# Substitutions in a minibinder against a bacterial esterase

The binder covered an exposed β-strand edge of a bacterial esterase, together with the neighboring strands and an adjacent helix. All structures and binding outcomes described here were computed, and none was measured.

Target sequence: MVARVKLAPLDHYQSIYETTVEVTDLNYGNHLGNDALVGIIHRARVNFLNRLSASENNLGDGQTGIILADLIVNYMGESFLFDKLSVESSIGEMRSKGFRMFHRITVLQGRIIALAETGIVAYNYQKRKIAGIPKSFVSKITDL

Starting binder, 64 residues: DFTLDSPYAKVRFFKDEDGNRTLVVRFKYPGYDPDDFDPDKLENIPKPDFDPDDFIRSILKEID

Structure prediction before any mutation:
Amino acid sequence: MVARVKLAPLDHYQSIYETTVEVTDLNYGNHLGNDALVGIIHRARVNFLNRLSASENNLGDGQTGIILADLIVNYMGESFLFDKLSVESSIGEMRSKGFRMFHRITVLQGRIIALAETGIVAYNYQKRKIAGIPKSFVSKITDL
Amino acid sequence: DFTLDSPYAKVRFFKDEDGNRTLVVRFKYPGYDPDDFDPDKLENIPKPDFDPDDFIRSILKEID
């Protein structure tokens, strides 16, 4: 499947992570920096995994983590100091060894500031090998 | 517009037709086509030497 570049929001998201734009997130122009937004997406990914009793180095079996294959971000609006952001996240396009994670980032009142998508691959860091997604993790996604 | 094609990743950062900025990062792994996401085709690979999120943020910091 050829990776998409222009993203569209999903009809439904499985998780919400809320955060506030802080002074260290601002660029020289006093709005949320493009790098800081990637950091917010990263925090949302970790937060979503944590709600599933998982982390980037442990999808629940004690040995299978993840690596990133790609990241796509459409920057669609600015946000500013103390803005409250919602990062909606969903996992989809599940394969035996990976999946995609989708994000919609909105500021209070629902204005979209970015859409994002991340390709994710299951990986055993100790063995340094690509791994299958643990069945327990797949079950947790299915139950959402 | 920004383009980087290194041994580790292909990166583009550009304005689209609507004037919105778009970041595209595709990491390179042996035997993996970064333009076609298919994790089931991946073979065993060494652990990446870098944190992908840190890598991306560093690039964006330099070009902002």
């Amino acid at each position: 499947m050829v990776a998409r570049v222009k993203l569209a929001p999903l009809d439904h998201y499985q998780s919400i992570y809320e955060t506030t734009v802080e002074v260290t997130d601002l660029n020289y122009g006093n709005h949320l920096g493009n790098d800081a937004l990637v950091g917010i997406i990263h925090r949302a990914r970790v937060n979503f995994l944590n709600r599933l009793s998982a982390s980037e180095n442990n999808l629940g079996d004690g040995q299978t983590g993840i690596i990133l294959a790609d990241l796509i971000v459409n920057y669609m609006g600015e946000s500013f100091l103390f803005d409250k952001l919602s990062v909606e996240s969903s996992i989809g396009e599940m394969r035996s060894k990976g999946f995609r994670m989708f994000h919609r980032i909105t500021v209070l009142q629902g204005r979209i500031i970015a859409l994002a998508e991340t390709g994710i691959v299951a990986y055993n860091y100790q063995k340094r090998k690509i791994a299958g997604i643990p069945k327990s993790f797949v079950s947790k996604i299915t139950d959402l | 517009d920004f383009t980087l094609d290194s041994p580790y990743a292909k990166v583009r950062f550009f304005k689209d037709e609507d004037g919105n900025r778009t970041l595209v990062v595709r990491f390179k792994y042996p035997g993996y086509d970064p333009d076609d996401f298919d994790p089931d085709k991946l073979e065993n690979i060494p652990k990446p030497d870098f944190d992908p999120d840190d890598f991306i943020r560093s690039i964006l910091k330099e070009i902002d």

The binder's third strand paired with the target backbone from Ala69 to Tyr75. A long binder loop lay across the sheet around target Val121, and the binder's helix met the target helix from Asn34 to Arg45. Each round altered the parent sequence, the best design so far, which was replaced only when predicted binding improved. Substituted positions always belong to the binder.

1. Glutamate was put in place of both Phe27, which lay against target Leu68 and Ala69, and Asn44, which touched target Lys129. Carrying these substitutions, the binder was predicted to be impaired relative to the parent sequence. Glu27 kept the backbone hydrogen bond to Ala69 but lost Leu68, and Glu44 made no lasting contact. A charge probably suited this nonpolar patch poorly, although either substitution could have been responsible.

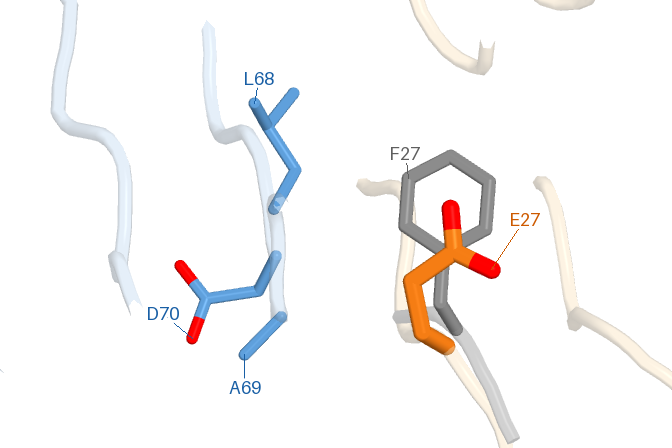
Glutamate (orange) in place of Phe27 (gray), with target Leu68, Ala69 and Asp70 (blue). Throughout, dashed lines are the polar contacts of just the one model drawn; a bond that most other predictions lack is treated as absent in the text.

2. Methionine was tried in place of Phe27, with isoleucine in place of Pro48, a loop residue resting on target Ile67. Predicted binding afterward was about the same. Met27 held both Leu68 and Ala69 of the target, suggesting that a flexible nonpolar chain could stand in for the ring. Ile48 reached target Tyr123, while binder Lys47 let go of it.

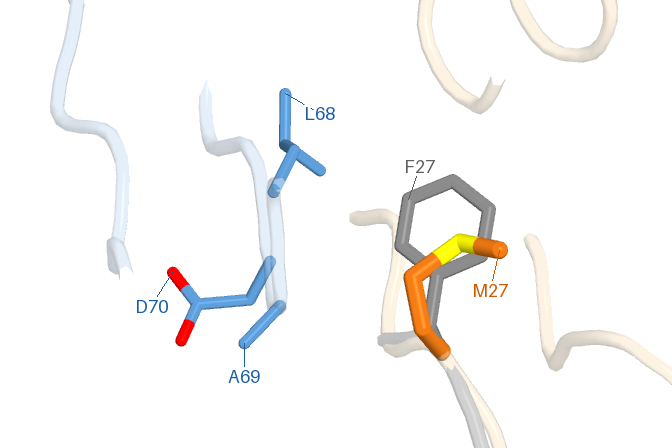
Methionine in place of Phe27, with target Leu68, Ala69 and Asp70.

3. Leucine went in place of Ile45, which touched target Tyr123 and Ile130, and glutamine in place of Arg57, which touched target Asp35 and Val38. With both present, computed binding stayed roughly level. Leu45 only grazed target Arg128, and Gln57 hydrogen-bonded to the backbone of target Asp35. The lost loop contacts were apparently dispensable or compensated.

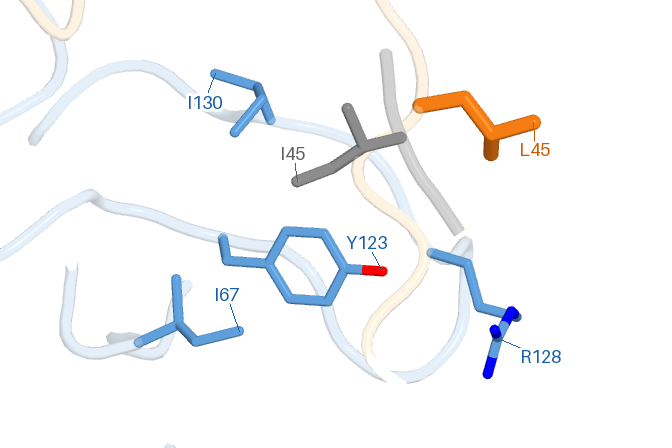
Leucine in place of Ile45, with target Tyr123, Arg128 and Ile130.

4. Alanine was put in place of Val25, whose backbone paired with target Leu71, and glutamine in place of binder Asp35, which brushed target Met1 and Ala3. When these were modeled, the complex was essentially unaffected. Gln35 had no stable partner, and Ala25 preserved the pairing, as expected of a bond between main chains.

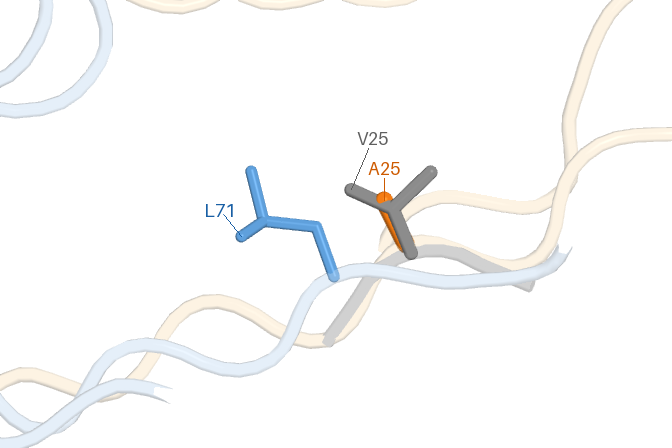
Alanine in place of Val25, with target Leu71.

5. This round put tyrosine in place of Asp36, which scarcely reached target Met1, and proline in place of Arg57, which lay on target Asp35 and Val38. The pair was a predicted setback. Tyr36 settled against target Met1 and Val2, and Pro57 kept both helix contacts, so the contacts offered no explanation. Proline, which lacks an amide hydrogen, may have strained the binder's helix.

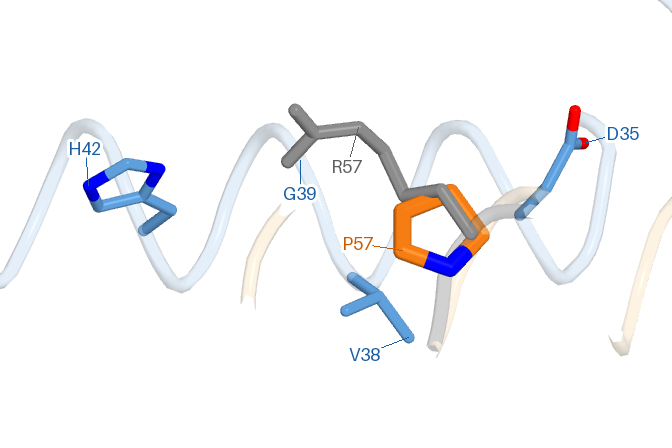
Proline in place of Arg57, with target Asp35, Val38, Gly39 and His42.

6. Lysine went in place of Arg21, the strand partner of target Tyr75, and valine in place of Leu60, a helix residue against target Asn34 and Asp35. Carrying them, the binder was about unchanged in predicted binding. Both new residues kept the old contacts, consistent with their similar chemistry.

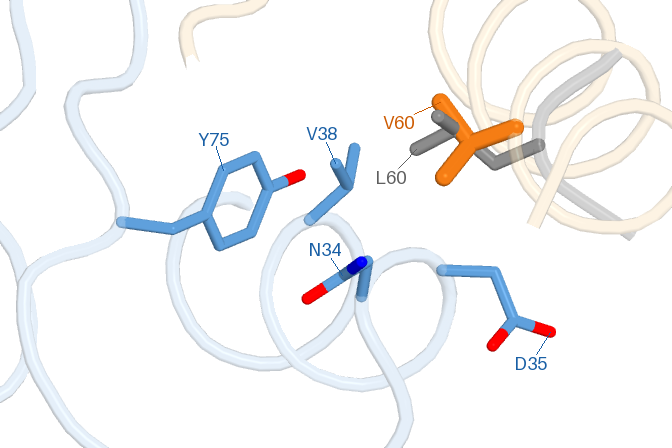
Valine in place of Leu60, with target Asn34, Asp35, Val38 and Tyr75.

7. Leucine was tried in place of Phe27 and tryptophan in place of Tyr32, two residues that touched target Ala69. Modeled binding afterward was much the same. Leu27 retained the nonpolar contacts, as methionine had. Trp32 added target Ile67 and Val121, but binder Phe37 lost target Phe99, Arg100 and Ile120, perhaps cancelling any gain.

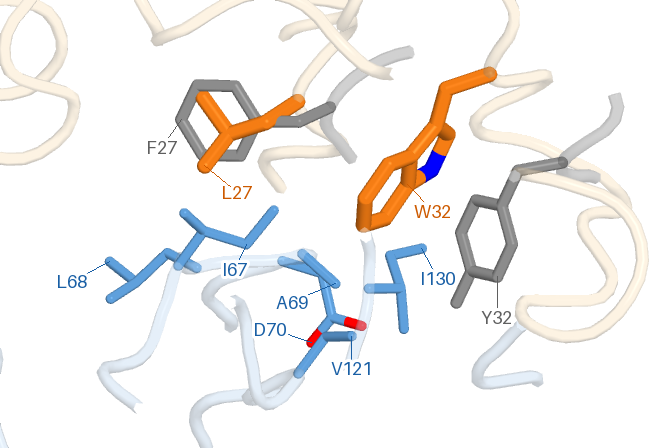
Leucine in place of Phe27 and tryptophan in place of Tyr32, with target Ile67, Leu68, Ala69 and Val121.

8. Leucine went in place of Phe14, which had no persistent target contact, and glutamine in place of Asp64, which hydrogen-bonded to target Asn34 near target Asp35. With these installed, predicted binding stayed about level. Gln64 only brushed Asn34, so relief of charge repulsion may have balanced the lost hydrogen bond.

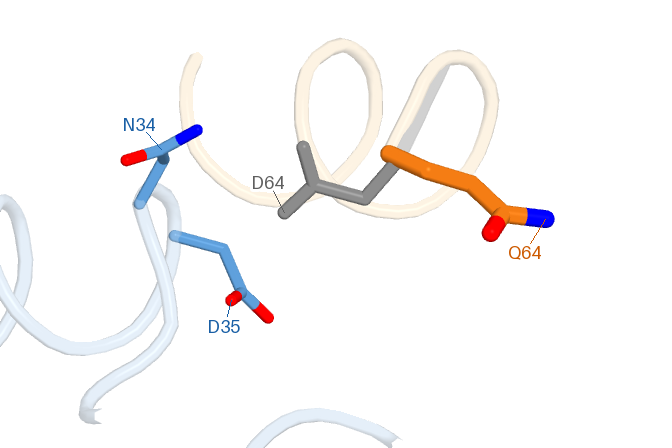
Glutamine in place of Asp64, with target Asn34 and Asp35.

9. Arginine was put in place of Asn20, which touched target Met76, and phenylalanine in place of Asn44, beside target Lys129. When they were modeled, the complex was essentially unaffected. Arg20 added contact with target Lys6 and hydrogen bonds to target Asn74 and the Leu7 backbone, while Phe44 leaned on target Arg128. Such polar bonds may only have repaid the cost of displacing water.

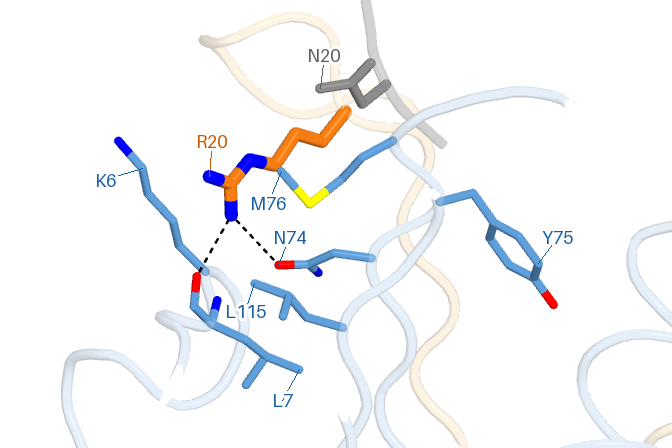
Arginine in place of Asn20, with target Lys6, Leu7, Asn74 and Met76.

10. The long loop received tryptophan in place of Asp36, which grazed target Met1, and isoleucine in place of Leu42, which rested on target Val121 and Ile130. The pair was a predicted improvement, and this design became the parent sequence. Trp36 spread over target Met1, Ala3, Arg4, Ile72 and Arg100. Ile42 kept its predecessor's contacts and added a backbone hydrogen bond to target Lys97. Burial of the broad indole ring was a plausible cause, though neither substitution was tested alone.

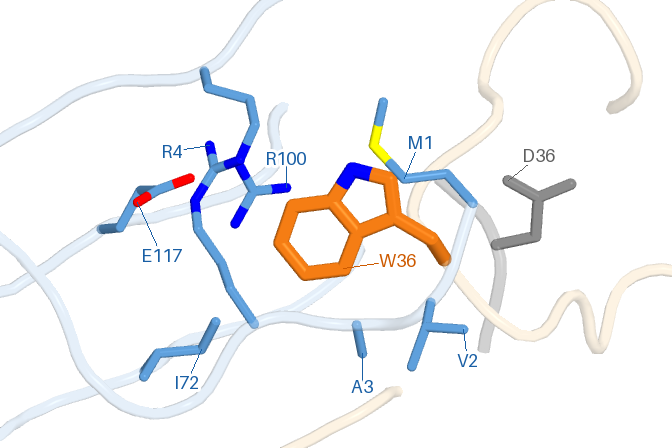
Tryptophan in place of Asp36, with target Met1, Ala3, Arg4, Ile72 and Arg100.

11. Tyrosine went in place of Phe14, still without a steady partner, and aspartate in place of Asn44, which now skimmed target Lys129 and Ile130. Carrying both, the binder was predicted to be about unchanged from the parent sequence. Tyr14 met target Arg4 and hydrogen-bonded to the Val5 backbone. Losses elsewhere, including the salt bridge from binder Asp18 to target Lys6, may have offset this.

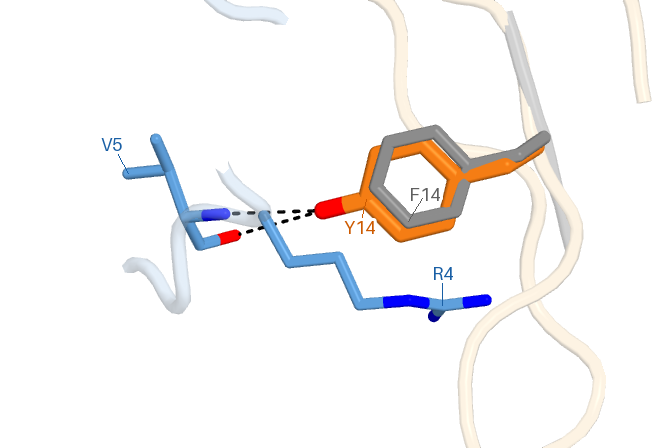
Tyrosine in place of Phe14, with target Arg4 and Val5.

12. Tyrosine was put in place of Leu23, which paired with and lay against target Val73, and histidine in place of Asp64, the partner of target Asn34. Predicted binding afterward was weaker. Both new residues hydrogen-bonded to Asn34, and Tyr23 also reached target Tyr75. However, binder Phe13 lost Tyr75, and binder Trp36 lost target Ala3 and Arg4. The larger side chain at position 23 may have displaced its neighbors.

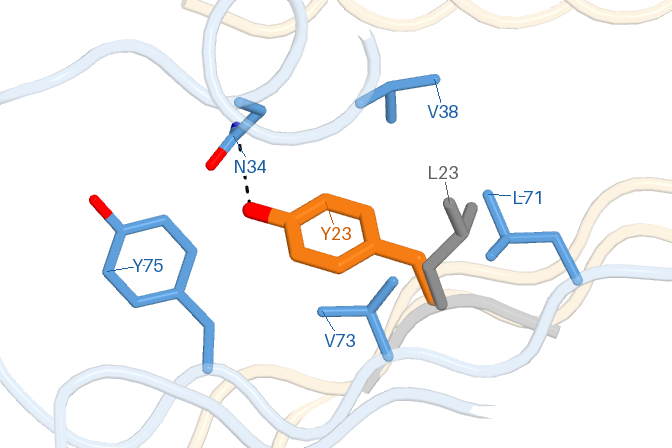
Tyrosine in place of Leu23, with target Asn34, Val73 and Tyr75.

13. Tyrosine went in place of both Phe37 and Glu43. The former nestled among target Ala69, Gly98, Phe99, Arg100, Gly119 and Ile120, while the latter hardly met target Ile130. With the tyrosines present, computed binding fell. Tyr37 touched only Ile130, Tyr43 skimmed target Arg128 and Lys129, and binder Trp36 lost much of its footing. The snug site probably could not accommodate an added hydroxyl.

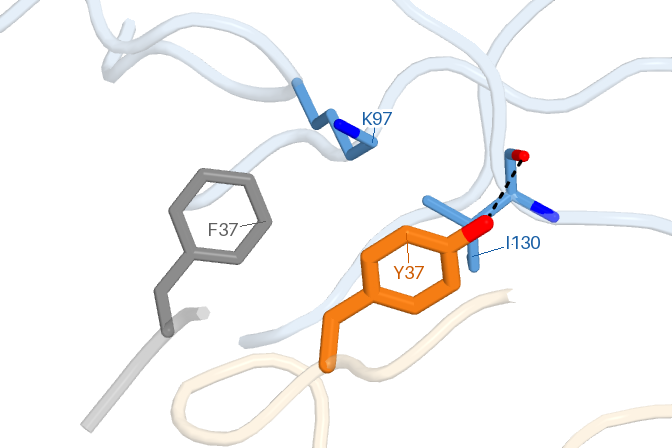
Tyrosine in place of Phe37, with target Lys97 and Ile130 and the old binder laid onto the new pose.

14. Leucine was tried in place of both Phe13, which lay on target Tyr75, and Phe37, seated over target Gly98 and Gly119. When these were modeled, the complex was destabilized. Leu13 scarcely reached Tyr75, and Leu37 touched only target Ala69 and Val121. A flat ring probably fitted over the glycines better than a branched chain, although the loss at position 13 may also have counted.

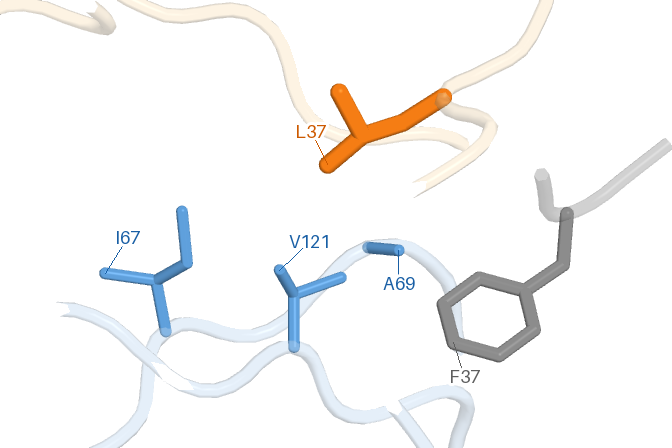
Leucine in place of Phe37, with target Ile67, Ala69 and Val121 and the old binder laid onto the new pose.

15. Aspartate went in place of Lys47, which touched target Tyr123 and Tyr125, and glutamine in place of Pro52, a helix residue against target Leu68. The pair was likely an improvement, by prediction, and was carried into the parent sequence. Asp47 made no lasting contact, but Gln52 lay along target Ile67 and Leu68 and hydrogen-bonded to the Leu68 backbone. That bond may have helped, as may the loop's new contacts with target Val121, Tyr123 and Arg128.

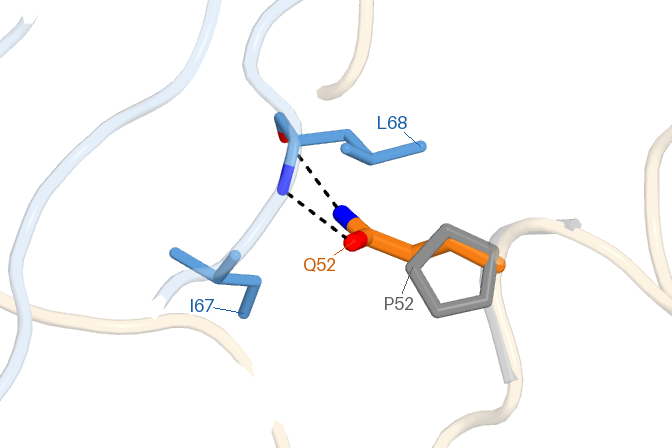
Glutamine in place of Pro52, with target Ile67 and Leu68.

16. Tryptophan was put in place of Phe27, on target Leu68 and Ala69, and tyrosine in place of Ile42, on target Val121 and Ile130. Carrying these, the binder was impaired in predicted binding. Tyr42 kept the same partners, and Trp27 extended to target Asp70 and Leu71. Binder Ile56 lost Leu71 and binder Trp36 lost target Ile72, suggesting that the extra bulk disturbed existing packing.

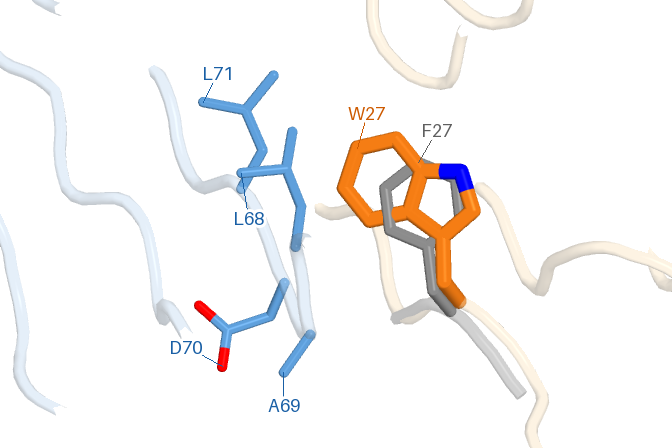
Tryptophan in place of Phe27, with target Leu68, Ala69, Asp70 and Leu71.

17. Leucine went in place of Phe14, which by now touched target Val5, and asparagine in place of Asp53, which lay on target His42 and formed a salt bridge with Arg45 near Glu56. Predicted binding afterward was weaker. Asn53 kept His42 but held Arg45 by only a hydrogen bond. Leu14 lost Val5, and binder Trp36 lost target Ala3, Arg4 and Ile72. The missing charge was a likely cause, since Leu14 had been tolerated in round 8, though it then had no contact to lose.

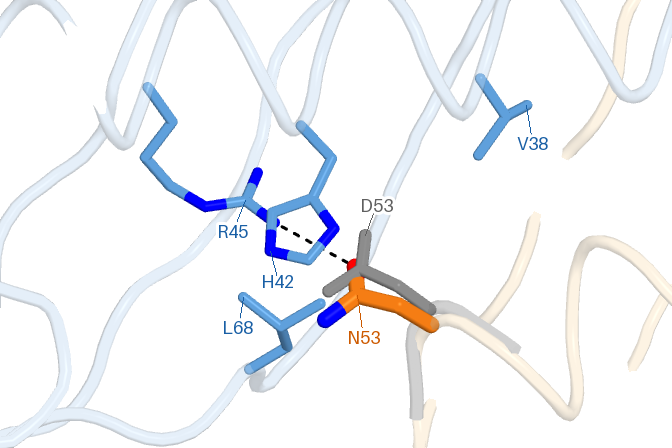
Asparagine in place of Asp53, with target Val38, His42, Arg45 and Leu68.

The best design was that of round 15, with tryptophan in place of Asp36, isoleucine in place of Leu42, aspartate in place of Lys47 and glutamine in place of Pro52. It was predicted to bind better than the starting binder, and its interface was modeled with confidence.

Final sequence: DFTLDSPYAKVRFFKDEDGNRTLVVRFKYPGYDPDWFDPDKIENIPDPDFDQDDFIRSILKEID

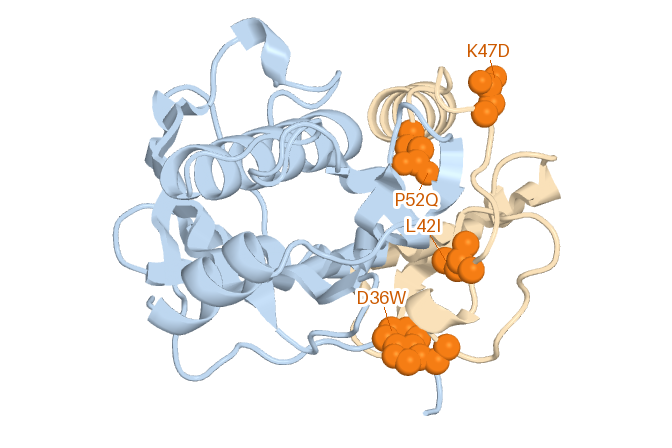
The final complex, with the target pale blue, the binder pale orange and the side chains that differ from the start as orange spheres.

The predictions favored a binder whose residues 21, 23, 25 and 27 paired with the target's strand edge. Position 27 suited a moderately sized nonpolar side chain, whether phenylalanine, methionine or leucine. In the binder's loop, they favored tryptophan at 36, phenylalanine at 37 over the target glycines, and an aliphatic residue at 42. In its helix, they favored glutamine at 52, introduced with aspartate at 47, and a negative charge at 53 facing target Arg45.

Because substitutions came in pairs, the warnings were inferences. The predictions disfavored designs with glutamate or tryptophan at 27, tyrosine at 23 or 42, tyrosine or leucine at 37, or proline at 57. Extra contacts alone did not ensure better predicted binding, and once binder Trp36 was present, every setback involved losing some of its contacts.